The target was a CHAP domain-containing protein from Candidatus Minimicrobia vallesae.

Target sequence: MLFGISTTTSASRSWLTASVGNRYAAGNCTWYAYERRLQLGRPIGSFWGNANTWATSARAAGFVVNNTPAPGAIFQTVWGGYGYGHVGIVERVDGGVVYVCDMNYAGYGIISSRIVPLAEAVLYNFIH

Starting nanobody, numbered sequentially rather than by an antibody scheme: QVQLQESGGGLVQAGGSLRLSCAASGTTVSENTSGWYRQAPGKEREFVATINFEGSTNYADSVKGRFTISRDNAKNTVYLQMNSLKPEDTAVYYCAVELRGRLFKLYWGQGTQVTVSS

Backbone model:
Amino acid sequence: MLFGISTTTSASRSWLTASVGNRYAAGNCTWYAYERRLQLGRPIGSFWGNANTWATSARAAGFVVNNTPAPGAIFQTVWGGYGYGHVGIVERVDGGVVYVCDMNYAGYGIISSRIVPLAEAVLYNFIH
Amino acid sequence: QVQLQESGGGLVQAGGSLRLSCAASGTTVSENTSGWYRQAPGKEREFVATINFEGSTNYADSVKGRFTISRDNAKNTVYLQMNSLKPEDTAVYYCAVELRGRLFKLYWGQGTQVTVSS
């Protein structure tokens, strides 16, 4: 299957074949965040654990972690994910709103987008 | 029916301490993620601290080193120890619990007022 192509998802081949070093489970939010960071030229570690530990792991790896959203940053929260937290990617910050794209929020393997009010950014971590 | 009842708020002078309690019923705090948020007049509700089912904690930068979240599983209660209080800590403090699941569905307490005078 490394060279197989799904005829139903040919426009998205990069999502069917995990990048080298992506050790997160396919279909999960962590898998998506890893791939999206790589697409953005801002790679991250492969051994950061479940989403709820990513802020701690990122700090230990020398990444800047704070409450300030910015495009390309990882949105990270300890809520959701069956108690293991959730991550996504900030795609845009505009008009008092943080736009986040993620996987496994709307369903396994489903990419979706959410709005987080900028005033609530202090409730979450952002990994730069 | 999850119910959360906060207590321990009050008036305190700057530099003082308070300990907030959140007694839970209808759920078990040891199996869920619990947290504290606060809302000052005219401002958005903001994150303060969380503790997950494994005891892993996270804090807002504005309270790190001054506040400690903990829980007592036998009493089914979550605590917020607040030290070195400042006037900007004045707010209504809300307890929140999420039953383990994929979606961010939170249950909230009614809030307890903390007022820090200068």

Every structure and effect described here came from computational prediction, not from measurement.

## G101→T and L106→K

Modeling suggested that, upon G101→T and L106→K in CDR3, the binder lost affinity. G101 had only grazed target Y82, whereas L106 had rested against target W79, and the mutant had no reliable placement. A charge beside that indole may have been unfavorable, but the replacements were not tested separately. The starting design remained the template, the best design so far.

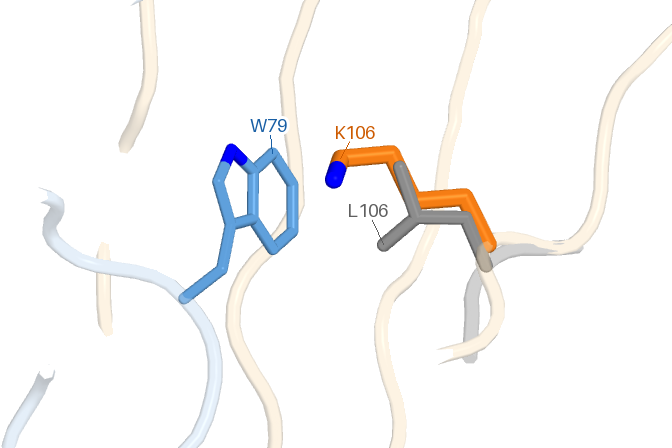
L106→K near target W79, with the mutant laid onto the template's pose and the old side chain gray, the new one orange and target residues blue. Only one of the repeated predictions is pictured each time, with dashes for its possible hydrogen bonds; only those that persist from model to model count as bonds in the text.

## L103→H and F104→L

With L103→H and F104→L in CDR3, predicted binding rose. H103 still lay against target Y105 and added a hydrogen bond to its backbone, which a leucine side chain cannot make. Binder position 104 kept target Y105 but exchanged R114 for W79, and binder N58 picked up target V78. Either replacement could have supplied the gain, and both entered the template.

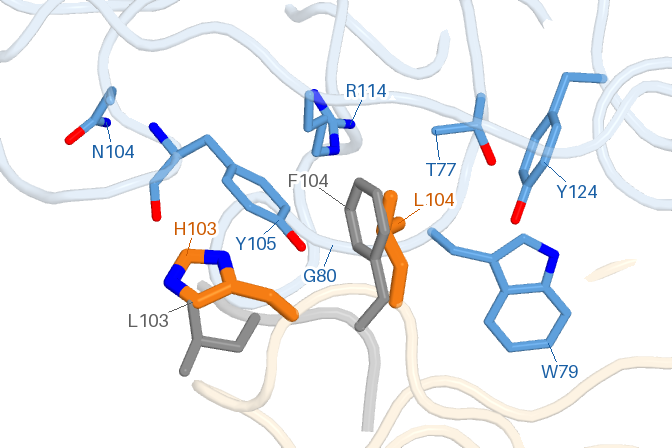
L103→H and F104→L among target W79, Y105 and R114.

## G35→W and L104→V

Following G35→W in CDR1 and L104→V in CDR3, the target was predicted to be bound far more weakly than by the template, which was kept. G35 had sat just within reach of target W79, while L104 had contacted both W79 and Y105. No convincing complex emerged. Tryptophan may have crowded W79, the shorter valine may have fallen short of its partners, or both.

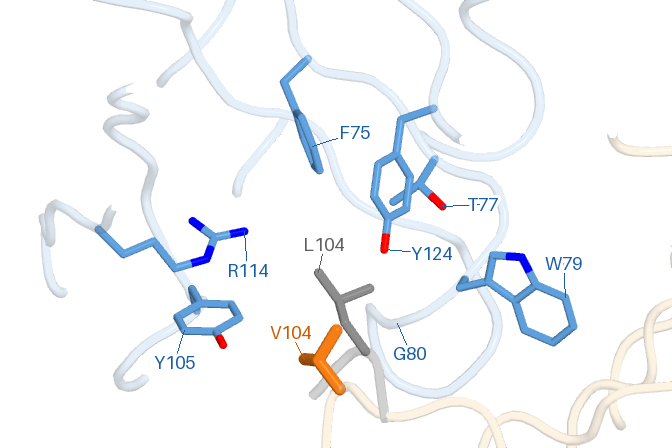
L104→V near target F75, W79 and Y105, with the mutant laid onto the template's pose.

## N52→Y

Upon N52→Y in CDR2, the binder lost much of its modeled affinity. Binder N52 had hydrogen-bonded to the backbone of target G83, and the mutant could not be placed with confidence. A short amide probably suited this close approach to the target loop better than a bulky ring. Asparagine stayed.

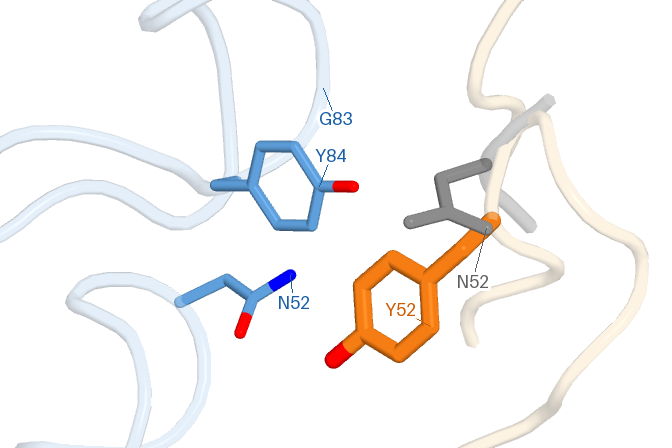
Binder N52→Y beside target N52, G83 and Y84.

## T33→G and G35→W

With T33→G and G35→W in CDR1, predicted binding fell sharply, and neither was adopted. T33 had leaned on target W79, with G35 at the edge of the same residue, and the mutant's position was uncertain. Removing the threonine side chain apparently did not make usable room for tryptophan, and may have carried a cost of its own.

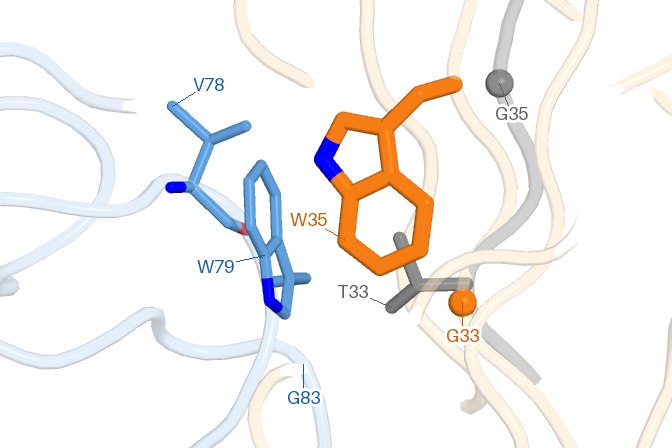
T33→G and G35→W near target V78, W79 and G83.

## E98→Y

Following E98→Y in CDR3, the target was expected to be bound far less well than by the template. E98 had both lain against target W79 and hydrogen-bonded to the backbone of G80. The mutant gave no dependable pose, perhaps because a rigid ring could not reproduce that combination in the same space. Glutamate was retained.

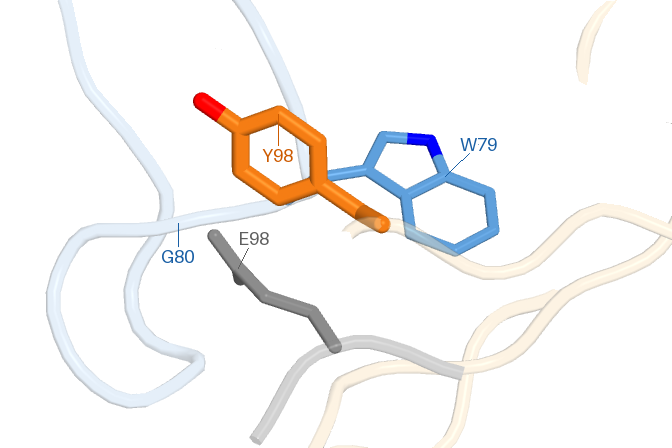
E98→Y beside target W79 and G80.

## H103→K

Modeling suggested that, upon H103→K, the binder gained affinity. Lysine preserved histidine's packing against target Y105 and the hydrogen bond to its backbone, while binder R100 lost its packing with target Y82. A flexible donor might have reached the backbone more comfortably, but the contacts did not explain the gain. This mutant became the template.

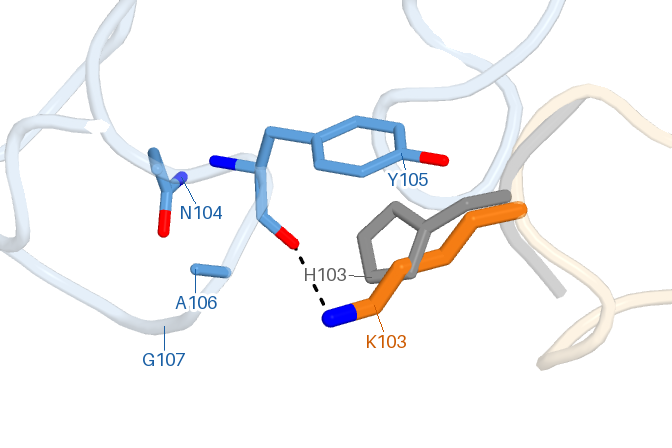
H103→K alongside target N104, Y105, A106 and G107.

## T33→F and N52→K

With T33→F in CDR1 and N52→K in CDR2, computed binding dropped steeply. T33 had contacted target W79, and binder N52 had nestled against target G83 while bonding to its backbone. The mutant found no credible orientation. Both replacements put larger side chains against the same target loop, so either may have crowded it. The template was unchanged.

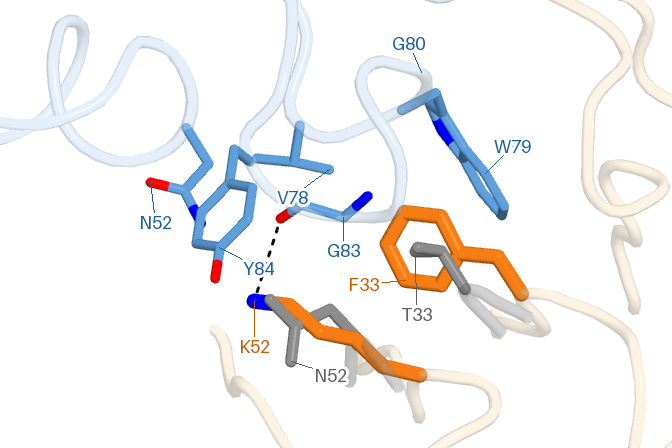
Binder T33→F and N52→K near target W79, G83 and Y84.

## V97→I

Following V97→I in CDR3, the target was predicted to be bound about as well as by the template. Both residues merely brushed target W79, so the extra carbon probably had little to act on. Binder R100 regained its packing with target Y82 without evident benefit, and valine was kept.

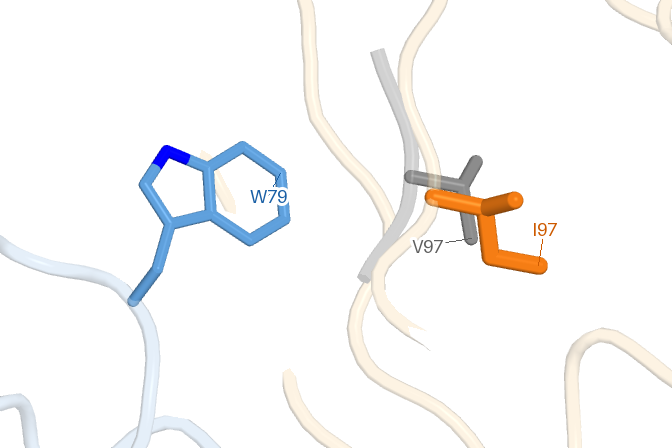
V97→I near target W79.

## R100→W and K103→W

Upon R100→W and K103→W in CDR3, the binder lost predicted affinity. R100 had only skimmed target Y82, and W100 found no consistent partner. W103 lay against target G80 and Y105 but lacked lysine's bond to the Y105 backbone.

CDR2 contacts also changed: binder N52 switched its hydrogen bond from the backbone of target G83 to that of Y82, binder S56 met target Y84, and binder T50 left target V78. The added bulk may have shifted the whole binder. Neither replacement was carried forward.

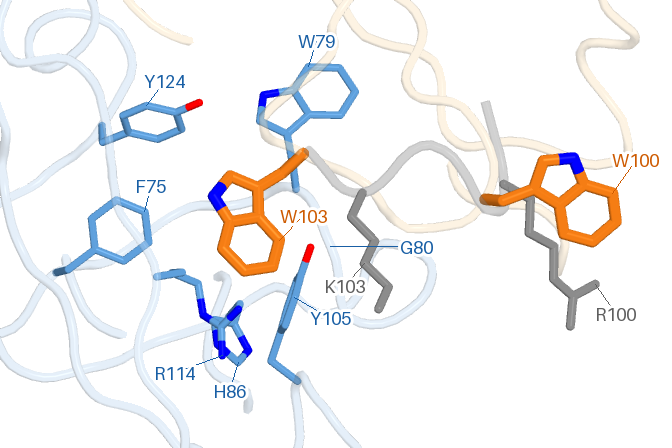
R100→W and K103→W near target W79, G80 and Y105, with the template laid onto the mutant's pose.

## T50→S

With T50→S in CDR2, predicted binding rose markedly. Threonine had touched target V78 and W79, whereas serine touched only V78, and binder N52 also lost its packing with target G83. These losses did not by themselves explain so large a gain. Serine keeps the hydroxyl but lacks the methyl branch, so it may have relieved crowding beside W79. S50 joined the template.

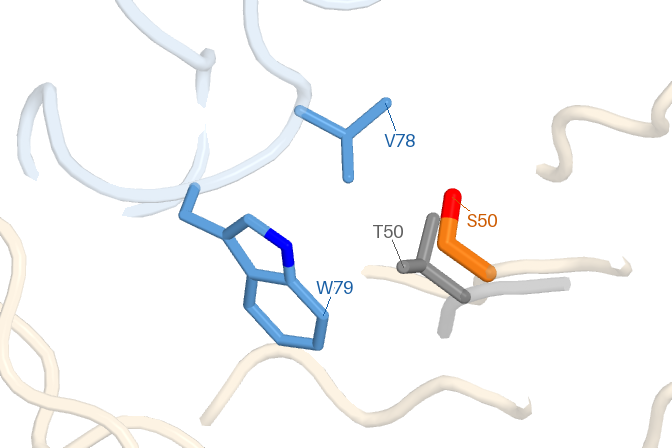
T50→S beside target V78 and W79.

## N52→Q and N58→R

Following N52→Q and N58→R in CDR2, the target was expected to be held much more weakly than by the template. Binder N52 had bonded to the backbone of target G83. Binder N58 had contacted target V78 and bonded to the backbone of the target's own N52. The mutant had no trustworthy placement. Both new side chains were polar but longer, suggesting that reach mattered at one position or both. The asparagines stayed.

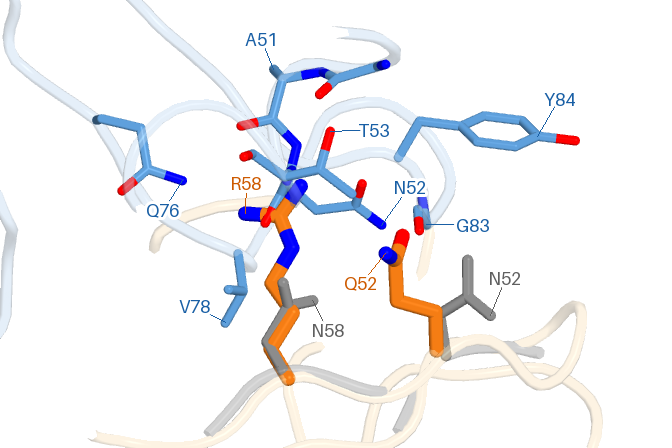
Binder N52→Q and N58→R near target N52, V78 and G83, with the mutant laid onto the template's pose.

## K103→L

Modeling suggested that, upon K103→L, a return to the starting residue, the binder lost affinity. In this template, lysine had lain against target Y105 without showing its earlier hydrogen bond. Leucine kept that packing and added target G80, so no lost contact accounted for the result. The site may simply have preferred a polar tip, and lysine remained.

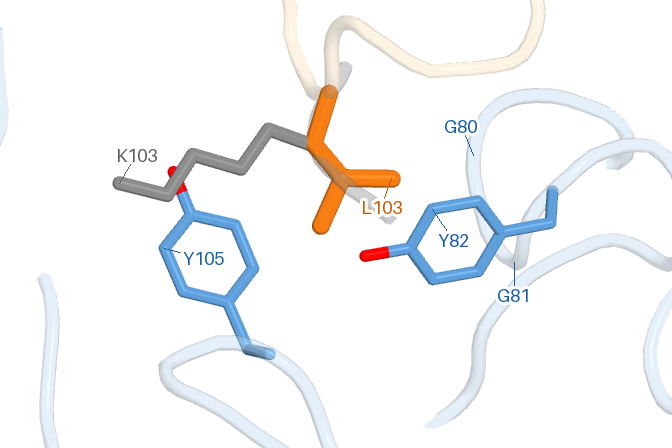
K103→L near target G80, G81, Y82 and Y105.

## R102→G

With R102→G in CDR3, computed binding increased. Arginine had hydrogen-bonded to target Y82 and N104 and packed against both, as well as target Y105 and G107. Glycine made no lasting contact, leaving the gain unexplained by the interactions at this position. Its backbone freedom may have let the neighboring CDR3 residues settle better. The mutant became the template.

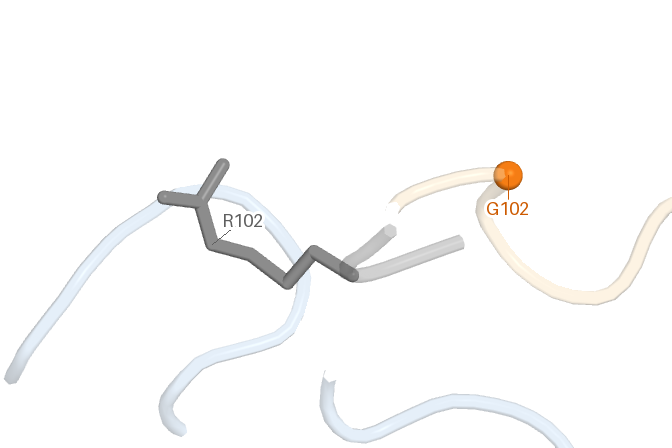
R102→G, with the template laid onto the mutant's pose and no target residue close enough to draw.

## L106→V

Following L106→V in CDR3, the target was predicted to be bound far worse than by the template. Valine still contacted target W79, as leucine had, but binder L104 lost target F75, while framework R45 gained target L123. The shorter, β-branched side chain may have maintained its contact at the expense of the surrounding fit. Leucine was kept.

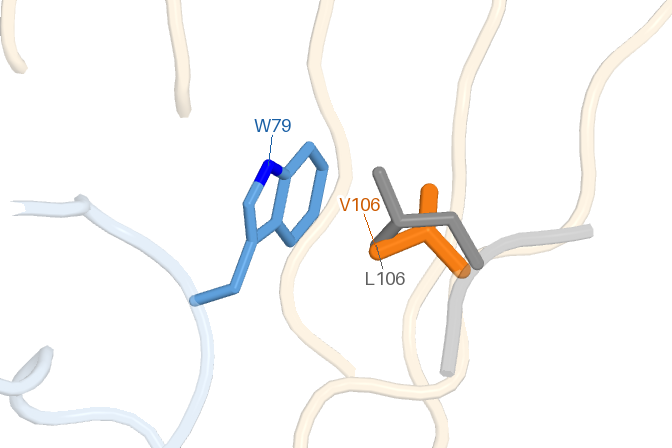
L106→V beside target W79.

## K103→P

Upon K103→P, the binder suffered a large loss of modeled affinity. K103 had engaged target Y105 through packing and through hydrogen bonds involving the backbones of both residues. Proline had no stable contact, and binder L104 lost target F75 and Y105. Binder R100 also exchanged its bond to the target Y82 backbone for packing against G83. Proline lacks a backbone NH and restricts the chain, which probably disrupted this stretch of CDR3. The template stood.

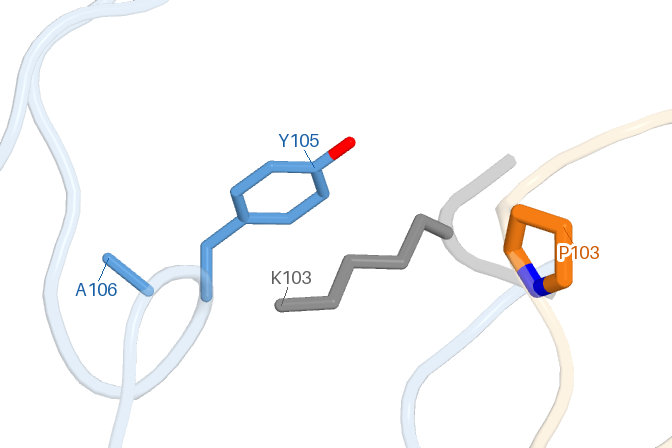
K103→P near target Y105 and A106.

## S50→Y

With S50→Y in CDR2, predicted binding fell heavily. Tyrosine still touched target V78, but binder F47 and N58 both lost that residue, and binder L104 lost target F75. A new hydrogen bond from binder N58 to target T56 did not compensate. The ring probably displaced its neighbors, consistent with the earlier preference for serine over threonine. Serine stayed.

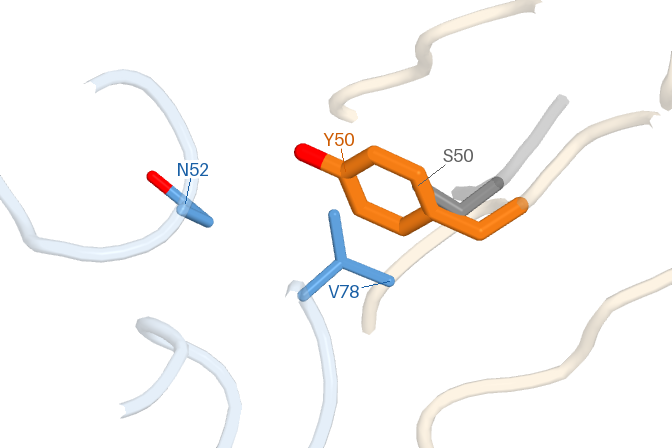
S50→Y near target N52 and V78.

## The final design

The best design was the R102→G mutant, which differed from the start by T50→S, R102→G, L103→K and F104→L. It was predicted to bind far better than the starting nanobody, with a confidently modeled interface.

Final sequence: QVQLQESGGGLVQAGGSLRLSCAASGTTVSENTSGWYRQAPGKEREFVASINFEGSTNYADSVKGRFTISRDNAKNTVYLQMNSLKPEDTAVYYCAVELRGGKLKLYWGQGTQVTVSS

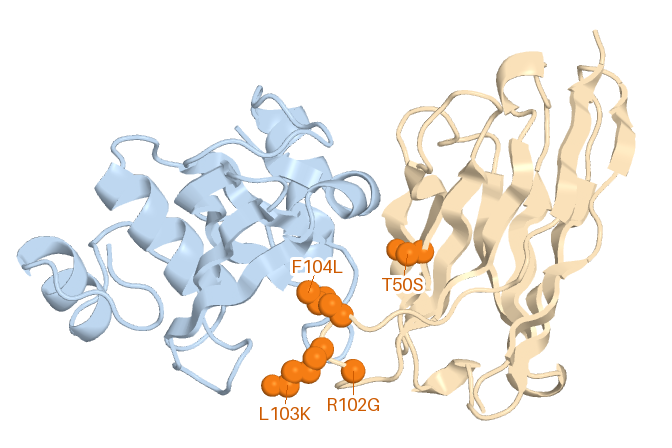
The whole final complex, with the target pale blue, the binder pale orange and the side chains that differ from the start as orange spheres.

## What the target wanted

The predictions favored a binder that enclosed target W79, using T33, Y37, A96, E98, L104 and L106, with F47, S50 and N58 covering the adjacent target V78. Polar side chains followed the same loop: binder E98, R100 and N52 bonded to the backbones of target G80, Y82 and G83, respectively, while binder F53 and E54 met target Y84. The framework added Y37 and W108 against target L123, E44 against target V122, and a salt bridge from D61 to target R59, although none of these framework positions was varied.

The clearest preferences were for a small serine at binder position 50, asparagine and glutamate over tyrosine at 52 and 98, and glycine over arginine at 102. Position 103 did best with a flexible, polar lysine against target Y105, and position 106 with leucine's full reach toward target W79. Leucine at 104 was supported only by paired replacements.

The predictions disfavored aromatic bulk at 50, 52 and 98, leucine and especially proline at 103, and shortening at 106. Enlarging 33, 35 or 58, or charging 106, also fared poorly, though always alongside another replacement. Overall, they favored an uncrowded fit around target V78 and W79 over simply accumulating contacts.